# Mutating a nanobody against a Ylxp-like protein from Clostridium

The target, a Ylxp-like protein from Clostridium: MIIGTAEIVIRISWANSLKEKRMVSRSILAKIKNKFNISVAEIENMDEHKKLTIGLCCVSNSTNKSNEIINEVINFIYDNTEGEVIDVFTEIL

The starting nanobody binder, numbered sequentially along the chain: QVQLVESGGGLVQPGRSLRLSCAASGYTGTLYSVAWYRQAPGKQRELVASIIFDRSINYADSVKGRFTISRDNGKNTVYLQMNSLKPEDTAVYYCNVGARNYWGQGTQVTVSS

Here is the predicted structure of the unmutated complex.
């Protein structure tokens, strides 16, 4: 069993409240869940309104397949986010 | 344990080029978020260039137009192509994976006549 993981950090420089960040967070998470069969959530920096940290994981039978899924999700985030991606970290378990 | 290894440094004359490489070992992920820093003697480390995925690329003003950062998706390696080198570019160059604060040992670049 191969588990692919990624952590994506998005800066929302215009957000001035946790309410505004939650709207961005809920929007991108919903889009990801609708498009991909993966586990995804906000995982860190819950009290920081200008910083959104998304964690995800997927299950597959190969490292190559996990990397492909992760790559597709990262591209989707870039294409659909209202913020700036400032970090991406991946790991295969 | 993750190790980052820089290579490609050396002594060159002004106006010449070098290509630095940063390769990961013991790392199971892909090098999507990598930055190059440099540190001259007696100075603080400074950002030179950064790349996230293939979508976010940034350069320090002092190297813009001369340096190019790139990734090789198949080799888990990040490069810094350094053209038109100047004596002011003399430093130890480090690669960094920011999210986990992994650093290489550095590679020396010396530009002098």
């Amino acid at each position: 069993m191969i588990i692919g993981t990624a952590e994506i950090v998005i800066r929302i420089s215009w957000a001035n409240s946790l309410k505004e960040k939650r709207m961005v967070s809920r929007s991108i998470l919903a889009k990801i869940k609708n498009k991909f069969n993966i586990s995804v959530a906000e995982i860190e920096n819950m009290d920081e309104h200008k910083k959104l940290t998304i964690g995800l994981c997927c299950v597959s039978n190969s490292t190559n397949k996990s990397n492909e899924i992760i790559n597709e999700v990262i591209n989707f985030i870039y294409d659909n986010t209202e913020g700036e991606v400032i970090d991406v970290f991946t790991e295969i378990l | 344990q993750v190790q980052l290894v820089e290579s490609g440094g050396g002594l060159v004359q002004p106006g010449r080029s070098l290509r630095l490489s940063c390769a990961a070992s013991g790392y199971t992920g892909t090098l999507y978020s990598v930055a190059w820093y440099r540190q001259a003697p007696g100075k603080q480390r400074e950002l030179v260039a950064s790349i996230i995925f293939d979508r976010s690329i940034n350069y320090a003003d002092s190297v813009k137009g001369r340096f190019t950062i790139s990734r090789d998706n198949g080799k888990n390696t990040v490069y810094l192509q350094m053209n038109s080198l100047k004596p002011e570019d003399t430093a130890v160059y480090y690669c960094n994976v920011g999210a986990r604060n992994y650093w290489g040992q550095g590679t020396q670049v010396t530009v002098s006549s």

All structures and binding effects described here were predicted by computation, not measured.

1. Following Thr30Val, predicted affinity for the target was about the same as that of the parent, the best design so far. Binder Thr30, in CDR1, hydrogen-bonded to target Thr90 through its backbone, and valine did likewise. The threonine hydroxyl therefore seemed dispensable. The starting design remained the parent.

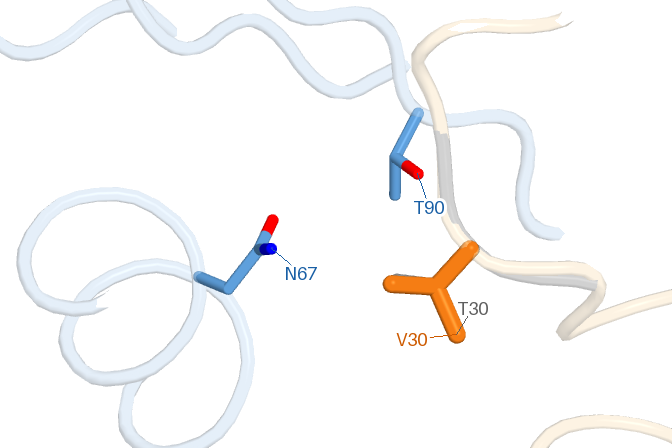
Thr30Val beside target Asn67 and Thr90, with the old side chain in gray, the new one in orange and target residues in blue. Only one of the repeated predictions is pictured each time, with dashes for its possible hydrogen bonds; the text goes by what most predictions agree on, which may be fewer bonds.

2. In the Gly98Pro candidate, modelled binding was stronger than in the parent. This CDR3 residue only grazed target Asp87, before and after, so contacts did not explain the gain. Proline restricts a backbone that glycine leaves flexible, and may have held the loop in a shape suited to binding. This candidate became the parent.

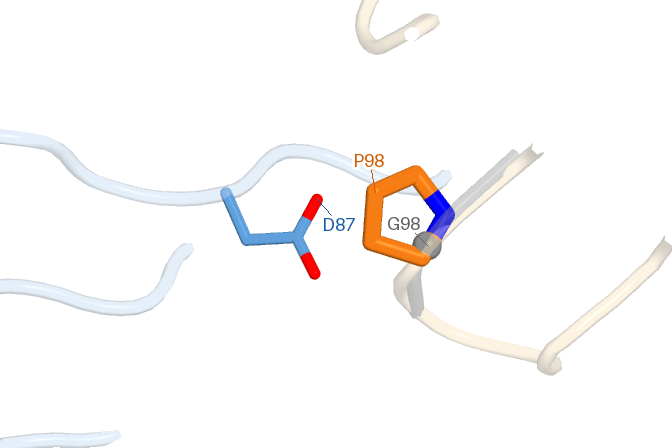
Gly98Pro beside target Asp87.

3. Computed affinity after Thr30Tyr stood below that of the parent. Tyrosine kept the backbone hydrogen bond to target Thr90 and added packing against target Asn67, on a helix. Since the threonine-sized valine had been tolerated, the large ring probably cost more to accommodate than its new contact returned.

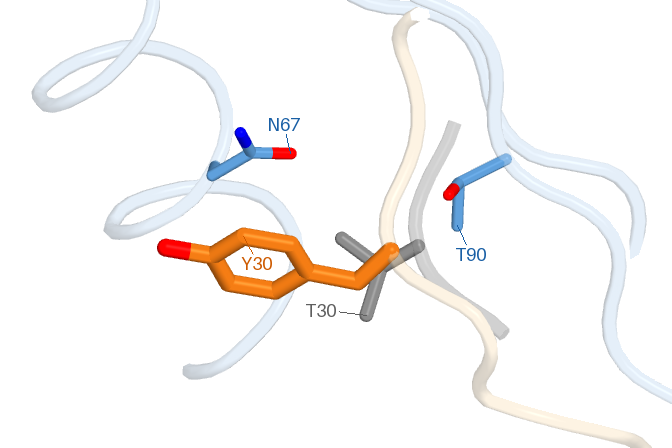
Thr30Tyr beside target Asn67 and Thr90.

4. Introduced into the parent, Tyr27Leu was predicted to impair binding. Binder Tyr27, in CDR1, had rested against target Phe89 and hydrogen-bonded to the backbone of target Thr90. Leucine kept the packing but, having no hydroxyl, lost the hydrogen bond, the likely cause of the decline. A new contact between binder Ile52 and target Asp87 did not compensate.

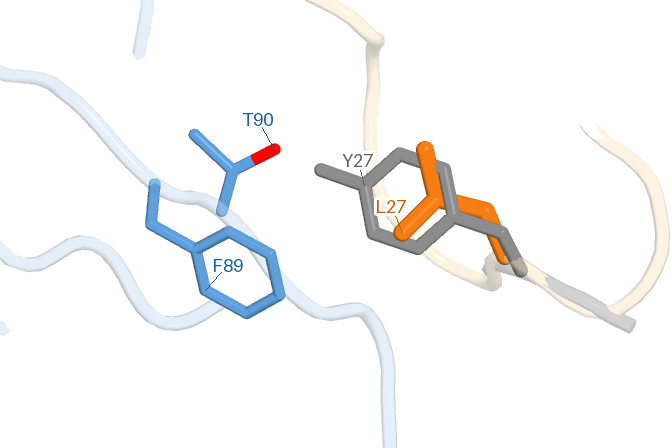
Tyr27Leu beside target Phe89 and Thr90.

5. Predicted affinity fell sharply following Ile52Pro. Binder Ile52, in CDR2, had lain against Val85, Ile86 and Val88 on a target strand. With proline, the complex could not be modelled reliably, so no new contacts could be assigned. Proline probably could not cover this hydrophobic patch, and may also have distorted the loop.

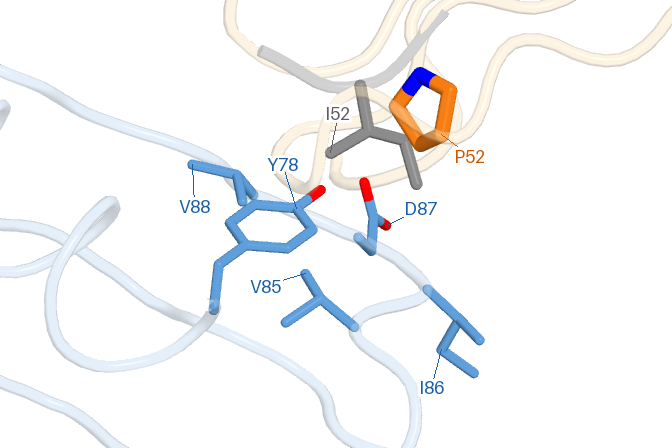
Ile52Pro, laid onto the parent's pose, beside target Tyr78, Val85, Ile86, Asp87 and Val88.

6. The Arg100Tyr candidate was expected to bind far more weakly than the parent. Binder Arg100, in CDR3, had formed a salt bridge with target Glu7 while lying against target Phe89. Tyrosine preserved only the packing. Although binder Tyr32 gained a hydrogen bond to target Asn71, and binder Ile52 met target Asp87, losing the charge pair appeared to matter more.

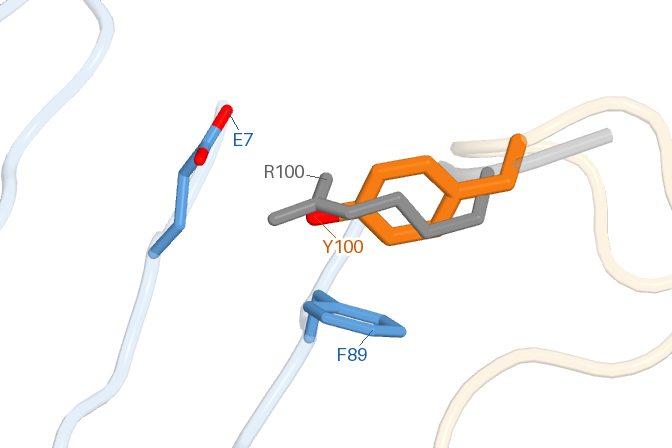
Arg100Tyr beside target Glu7 and Phe89.

7. Modelled affinity after Val97Ile was lower than the parent's. Both side chains at this CDR3 position packed against target Phe89, but in the candidate binder Tyr102 no longer did. The extra methylene group may have crowded the binder residues gathered around that ring.

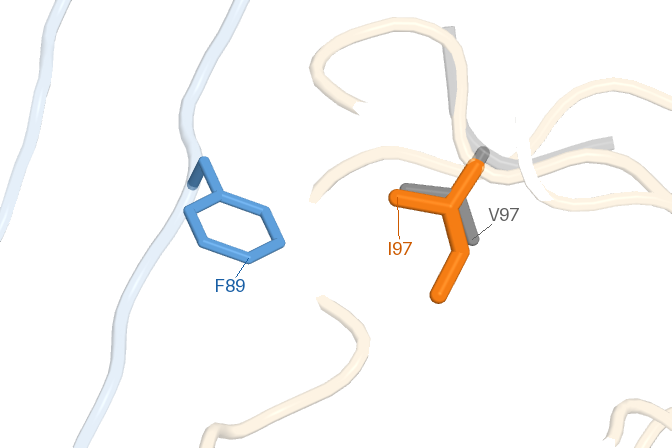
Val97Ile beside target Phe89.

8. Placed in the parent, Ile52Asp severely impaired predicted binding. As with proline, no dependable arrangement of the complex emerged. Aspartate would put a negative charge where isoleucine had covered target Val85, Ile86 and Val88, close to the acidic target Asp87. Both results suggested that this position needed a substantial hydrophobic side chain.

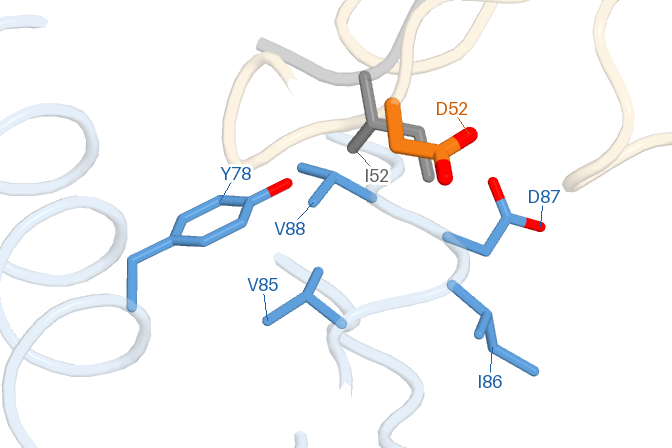
Ile52Asp, laid onto the parent's pose, beside target Tyr78, Val85, Ile86, Asp87 and Val88.

9. Computed affinity decreased steeply following Arg100Trp. The candidate's placement on the target was too uncertain to reveal its contacts. Like tyrosine, tryptophan cannot form a salt bridge with target Glu7, and an aromatic ring near target Phe89 again seemed a poor exchange for the positive charge.

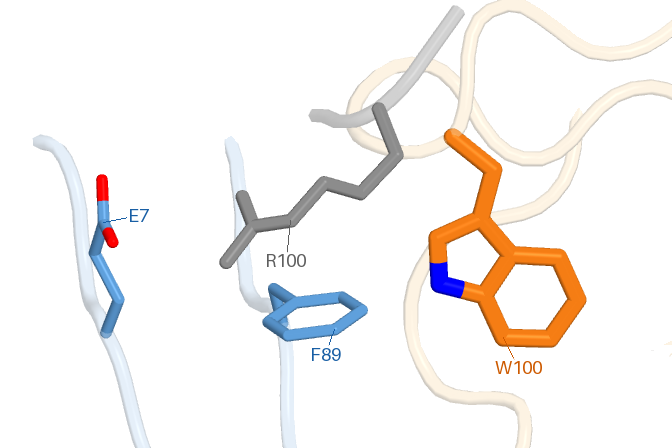
Arg100Trp beside target Glu7 and Phe89.

10. In the Ser56His candidate, the modelled association was weaker than in the parent. Histidine kept this CDR2 position's hydrogen bond to target Tyr78 and also packed against it, while binder Tyr32 gained a hydrogen bond to target Asn71. However, binder Ile52 lost contact with target Val85, and binder Ala99 lost its backbone hydrogen bond to target Asp87. The larger side chain may have shifted the binder away from that strand.

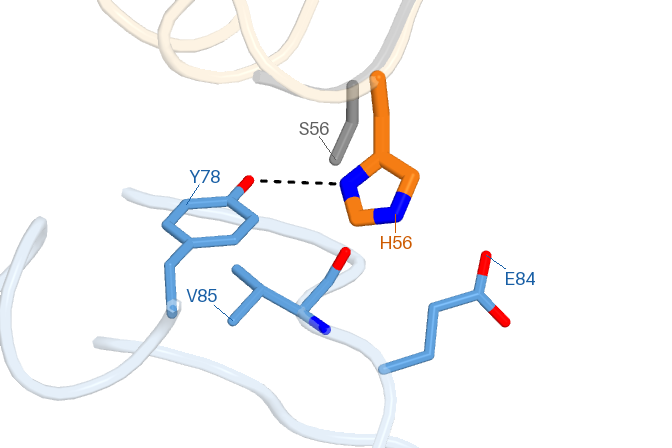
Ser56His beside target Tyr78, Glu84 and Val85.

11. Predicted affinity after Pro98Ala stood below that of the parent. Alanine, like proline and glycine, scarcely reached target Asp87, so contacts again offered no explanation. The result fitted the idea that proline helped by constraining the CDR3 backbone, which alanine does less firmly.

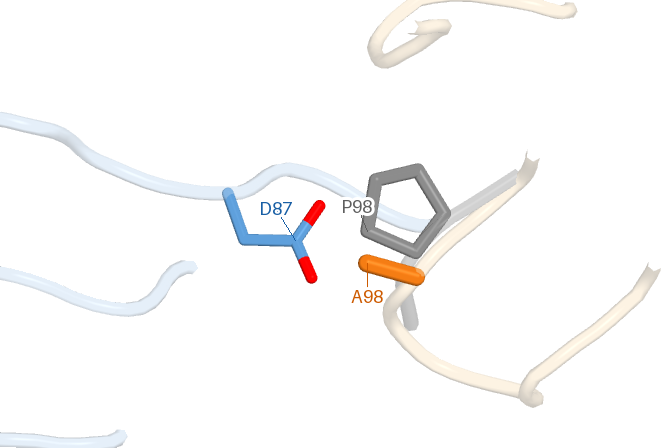
Pro98Ala beside target Asp87.

12. Introduced into the parent, Ala99Arg boosted predicted binding. Binder Ala99, in CDR3, had made a backbone hydrogen bond to target Asp87 and packed against target Phe89. Arginine retained both, extended across target Val9, and formed salt bridges with target Glu7, on a strand, and Glu44, in a loop. Binder Ile52 also gained contact with target Asp87. A long nonpolar stem with a positive tip seemed well matched to a hydrophobic surface bordered by acids. This candidate became the parent.

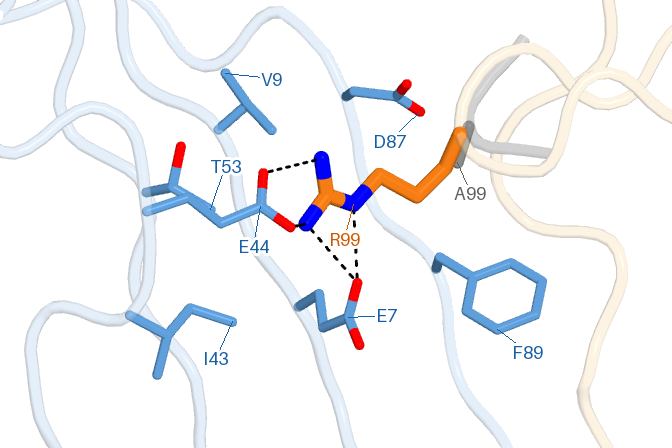
Ala99Arg beside target Glu7, Val9, Ile43, Glu44, Thr53, Asp87 and Phe89.

13. Modelled affinity increased following Phe53Ile. Binder Phe53, in CDR2, had spread over Asn71, Ile74, Asn75 and Tyr78 on a target helix, whereas isoleucine touched only Ile74 and Tyr78. Neighbouring binder Ile52 exchanged its backbone hydrogen bond to target Tyr78 for packing against it, and lost contact with target Asp87. The smaller side chain may have fitted the helix's hydrophobic residues better without covering its polar asparagines. This candidate became the parent.

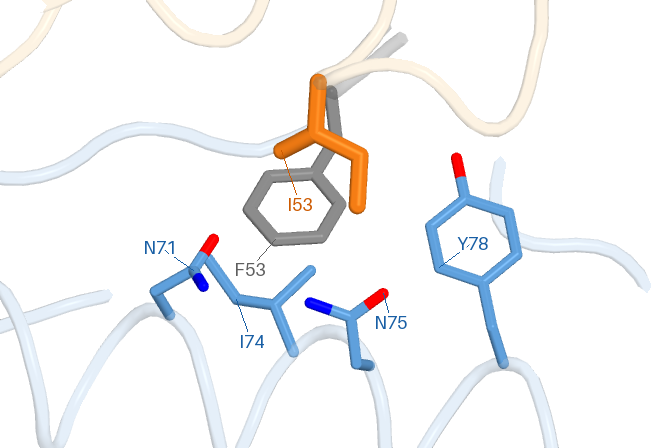
Phe53Ile beside target Asn71, Ile74, Asn75 and Tyr78.

14. With Ile53Pro, predicted binding was much weaker than in the parent. Proline lost contact with target Ile74 and only brushed target Tyr78, and binder Ser56 lost its hydrogen bond to that tyrosine. Binder Ser33 traded packing on target Val88 for a hydrogen bond to its backbone, and binder Arg99 gained packing on target Glu7. Proline was probably too short or too rigid to hold CDR2 against the helix.

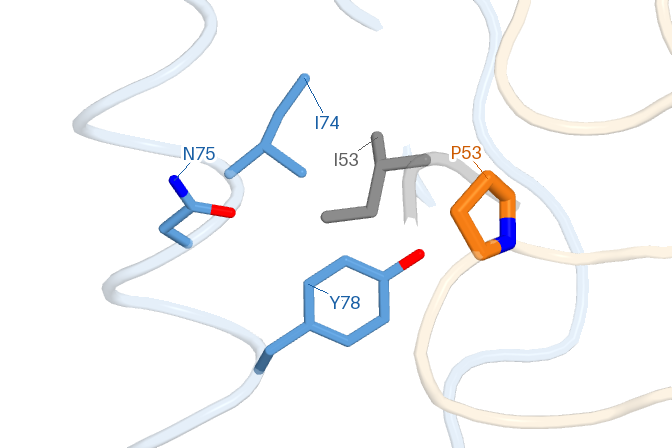
Ile53Pro beside target Ile74, Asn75 and Tyr78.

15. Computed affinity after Tyr27Arg stood far below that of the parent. Arginine gave up both the packing on target Phe89 and the hydrogen bond to target Thr90, making only glancing contact with target Glu91 and Ile92. Binder Thr28 lost its hold on target Ile92, although binder Tyr32 gained packing on target Asn71. Together with the leucine result, this suggested that both the nonpolar ring and the hydroxyl of tyrosine helped to seat CDR1.

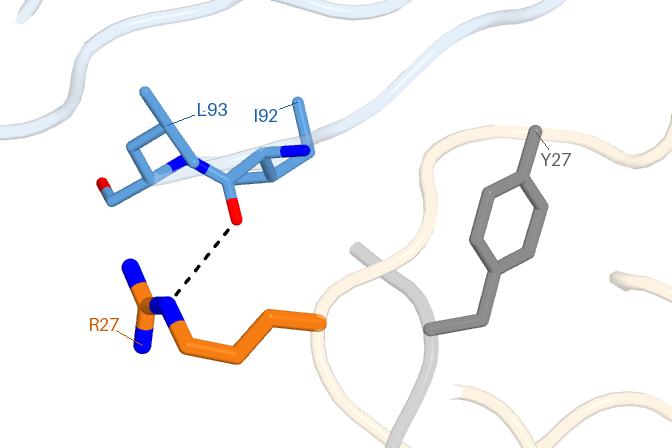
Tyr27Arg beside target Ile92 and Leu93, with the parent laid onto the new pose.

16. Placed in the parent, Pro98Ile greatly impaired modelled binding. Isoleucine itself hardly touched target Asp87, but the adjacent binder Arg99 rearranged. It lost its packing on target Phe89 and its backbone hydrogen bond to Asp87, instead lying against that aspartate and forming a salt bridge with it. Position 98 thus appeared to act through loop shape, with proline the most favorable residue tried.

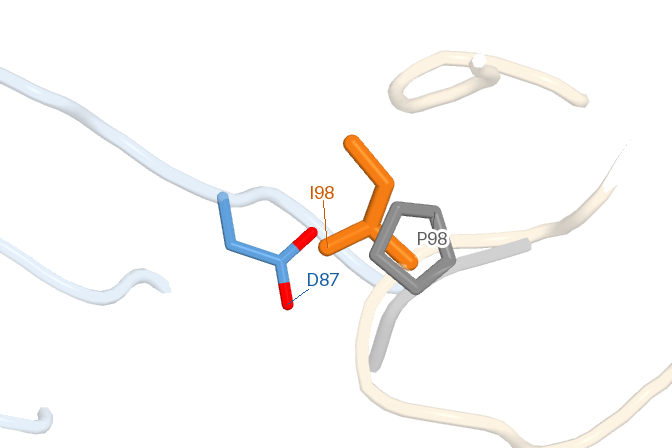
Pro98Ile beside target Asp87.

17. Predicted affinity dropped markedly following Arg100Asn. Asparagine still lay against target Phe89 but could not maintain the salt bridge to target Glu7. Binder Arg99 also lost contact with target Val9, while binder Tyr32 gained one with target Asn71. Because a small polar residue fared as poorly as the aromatic ones, the missing charge was a likelier common cause than excess bulk.

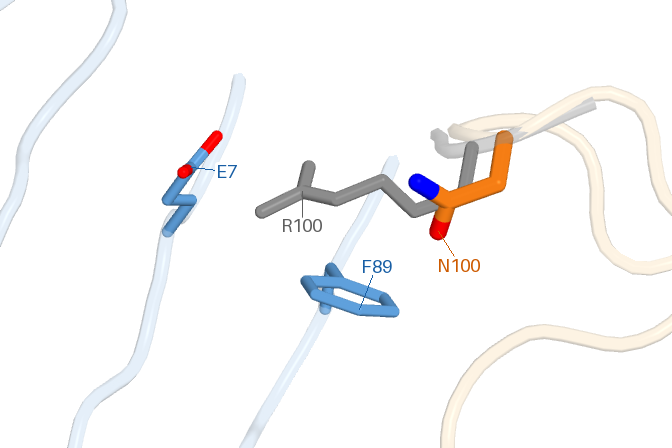
Arg100Asn beside target Glu7 and Phe89.

18. The Thr28Ser candidate was predicted to bind about as strongly as the parent. At this CDR1 position, serine kept both the hydrogen bond to the backbone of target Ile92 and the packing against that residue. The threonine methyl group apparently contributed little, and the mutation was not carried forward.

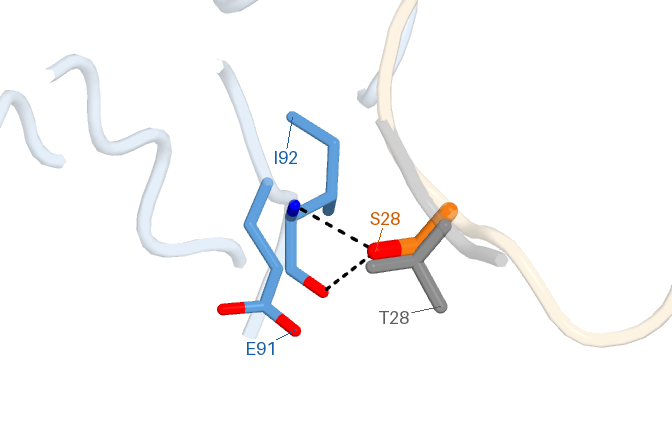
Thr28Ser beside target Glu91 and Ile92.

19. Expected affinity after Asp54Trp stood far below that of the parent. Binder Asp54, in CDR2, had only skimmed target Asn75, and tryptophan made no consistent contact with the target, so contacts did not account for the loss. Aspartate often stabilizes tight turns, and replacing it may have disturbed the loop that presents binder Ile53 and Arg55.

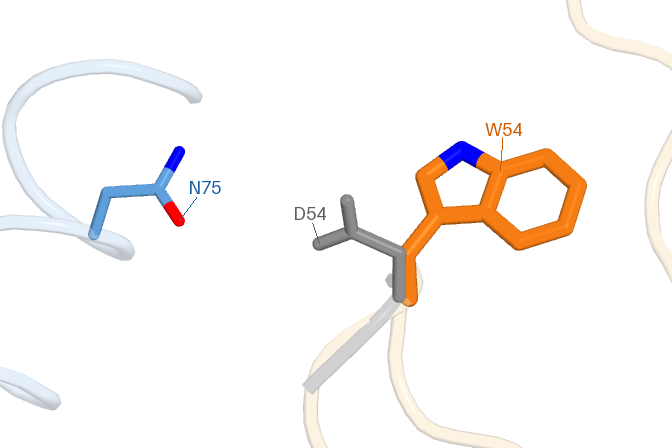
Asp54Trp beside target Asn75.

The best design was Phe53Ile/Gly98Pro/Ala99Arg. It was predicted to bind far more strongly than the starting nanobody, and its interface was modelled with confidence.

Its sequence was: QVQLVESGGGLVQPGRSLRLSCAASGYTGTLYSVAWYRQAPGKQRELVASIIIDRSINYADSVKGRFTISRDNGKNTVYLQMNSLKPEDTAVYYCNVPRRNYWGQGTQVTVSS

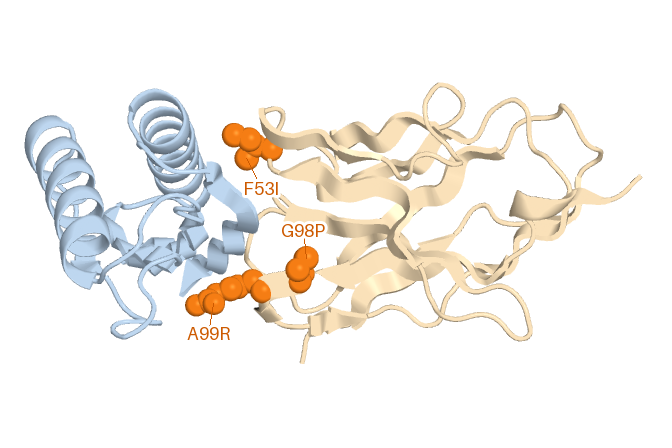
The final complex, with the target in pale blue, the binder in pale orange and the side chains changed by Phe53Ile/Gly98Pro/Ala99Arg as orange spheres.

The predictions favored a binder that covered the target strand from Val85 to Ile92, with hydrophobic side chains on its nonpolar residues and hydrogen bonds along its length. Target Phe89 was surrounded by binder Tyr27, Val97, Arg99, Arg100 and Tyr102, and tyrosine at 27 and valine at 97 were preferred to the alternatives tried. Binder Ile52 supplied the hydrophobic cover for target Val85, Ile86 and Val88. Binder Tyr32 and Ser33 also lay against this strand but were never varied.

Beside the strand, the predictions favored long, positive side chains at binder positions 99 and 100, both pairing with target Glu7 and the former also with Glu44. Proline at binder position 98 probably helped to position them. On the target helix, they favored isoleucine at binder position 53 against Ile74 and Tyr78, and a small hydrogen-bonding serine at 56. Binder Arg55, also never varied, engaged target Asn75, Tyr78 and Asp79.

Binder positions 28 and 30 tolerated conservative changes. The predictions disfavored removing the charge at binder position 100, placing proline at 52 or 53, introducing aspartate at 52 or arginine at 27, and adding bulk at 30, 54, 56, 97 or 98. Larger side chains were rewarded only at position 99, where arginine reached complementary partners while keeping the existing contacts, and in the modest step from glycine to proline at 98.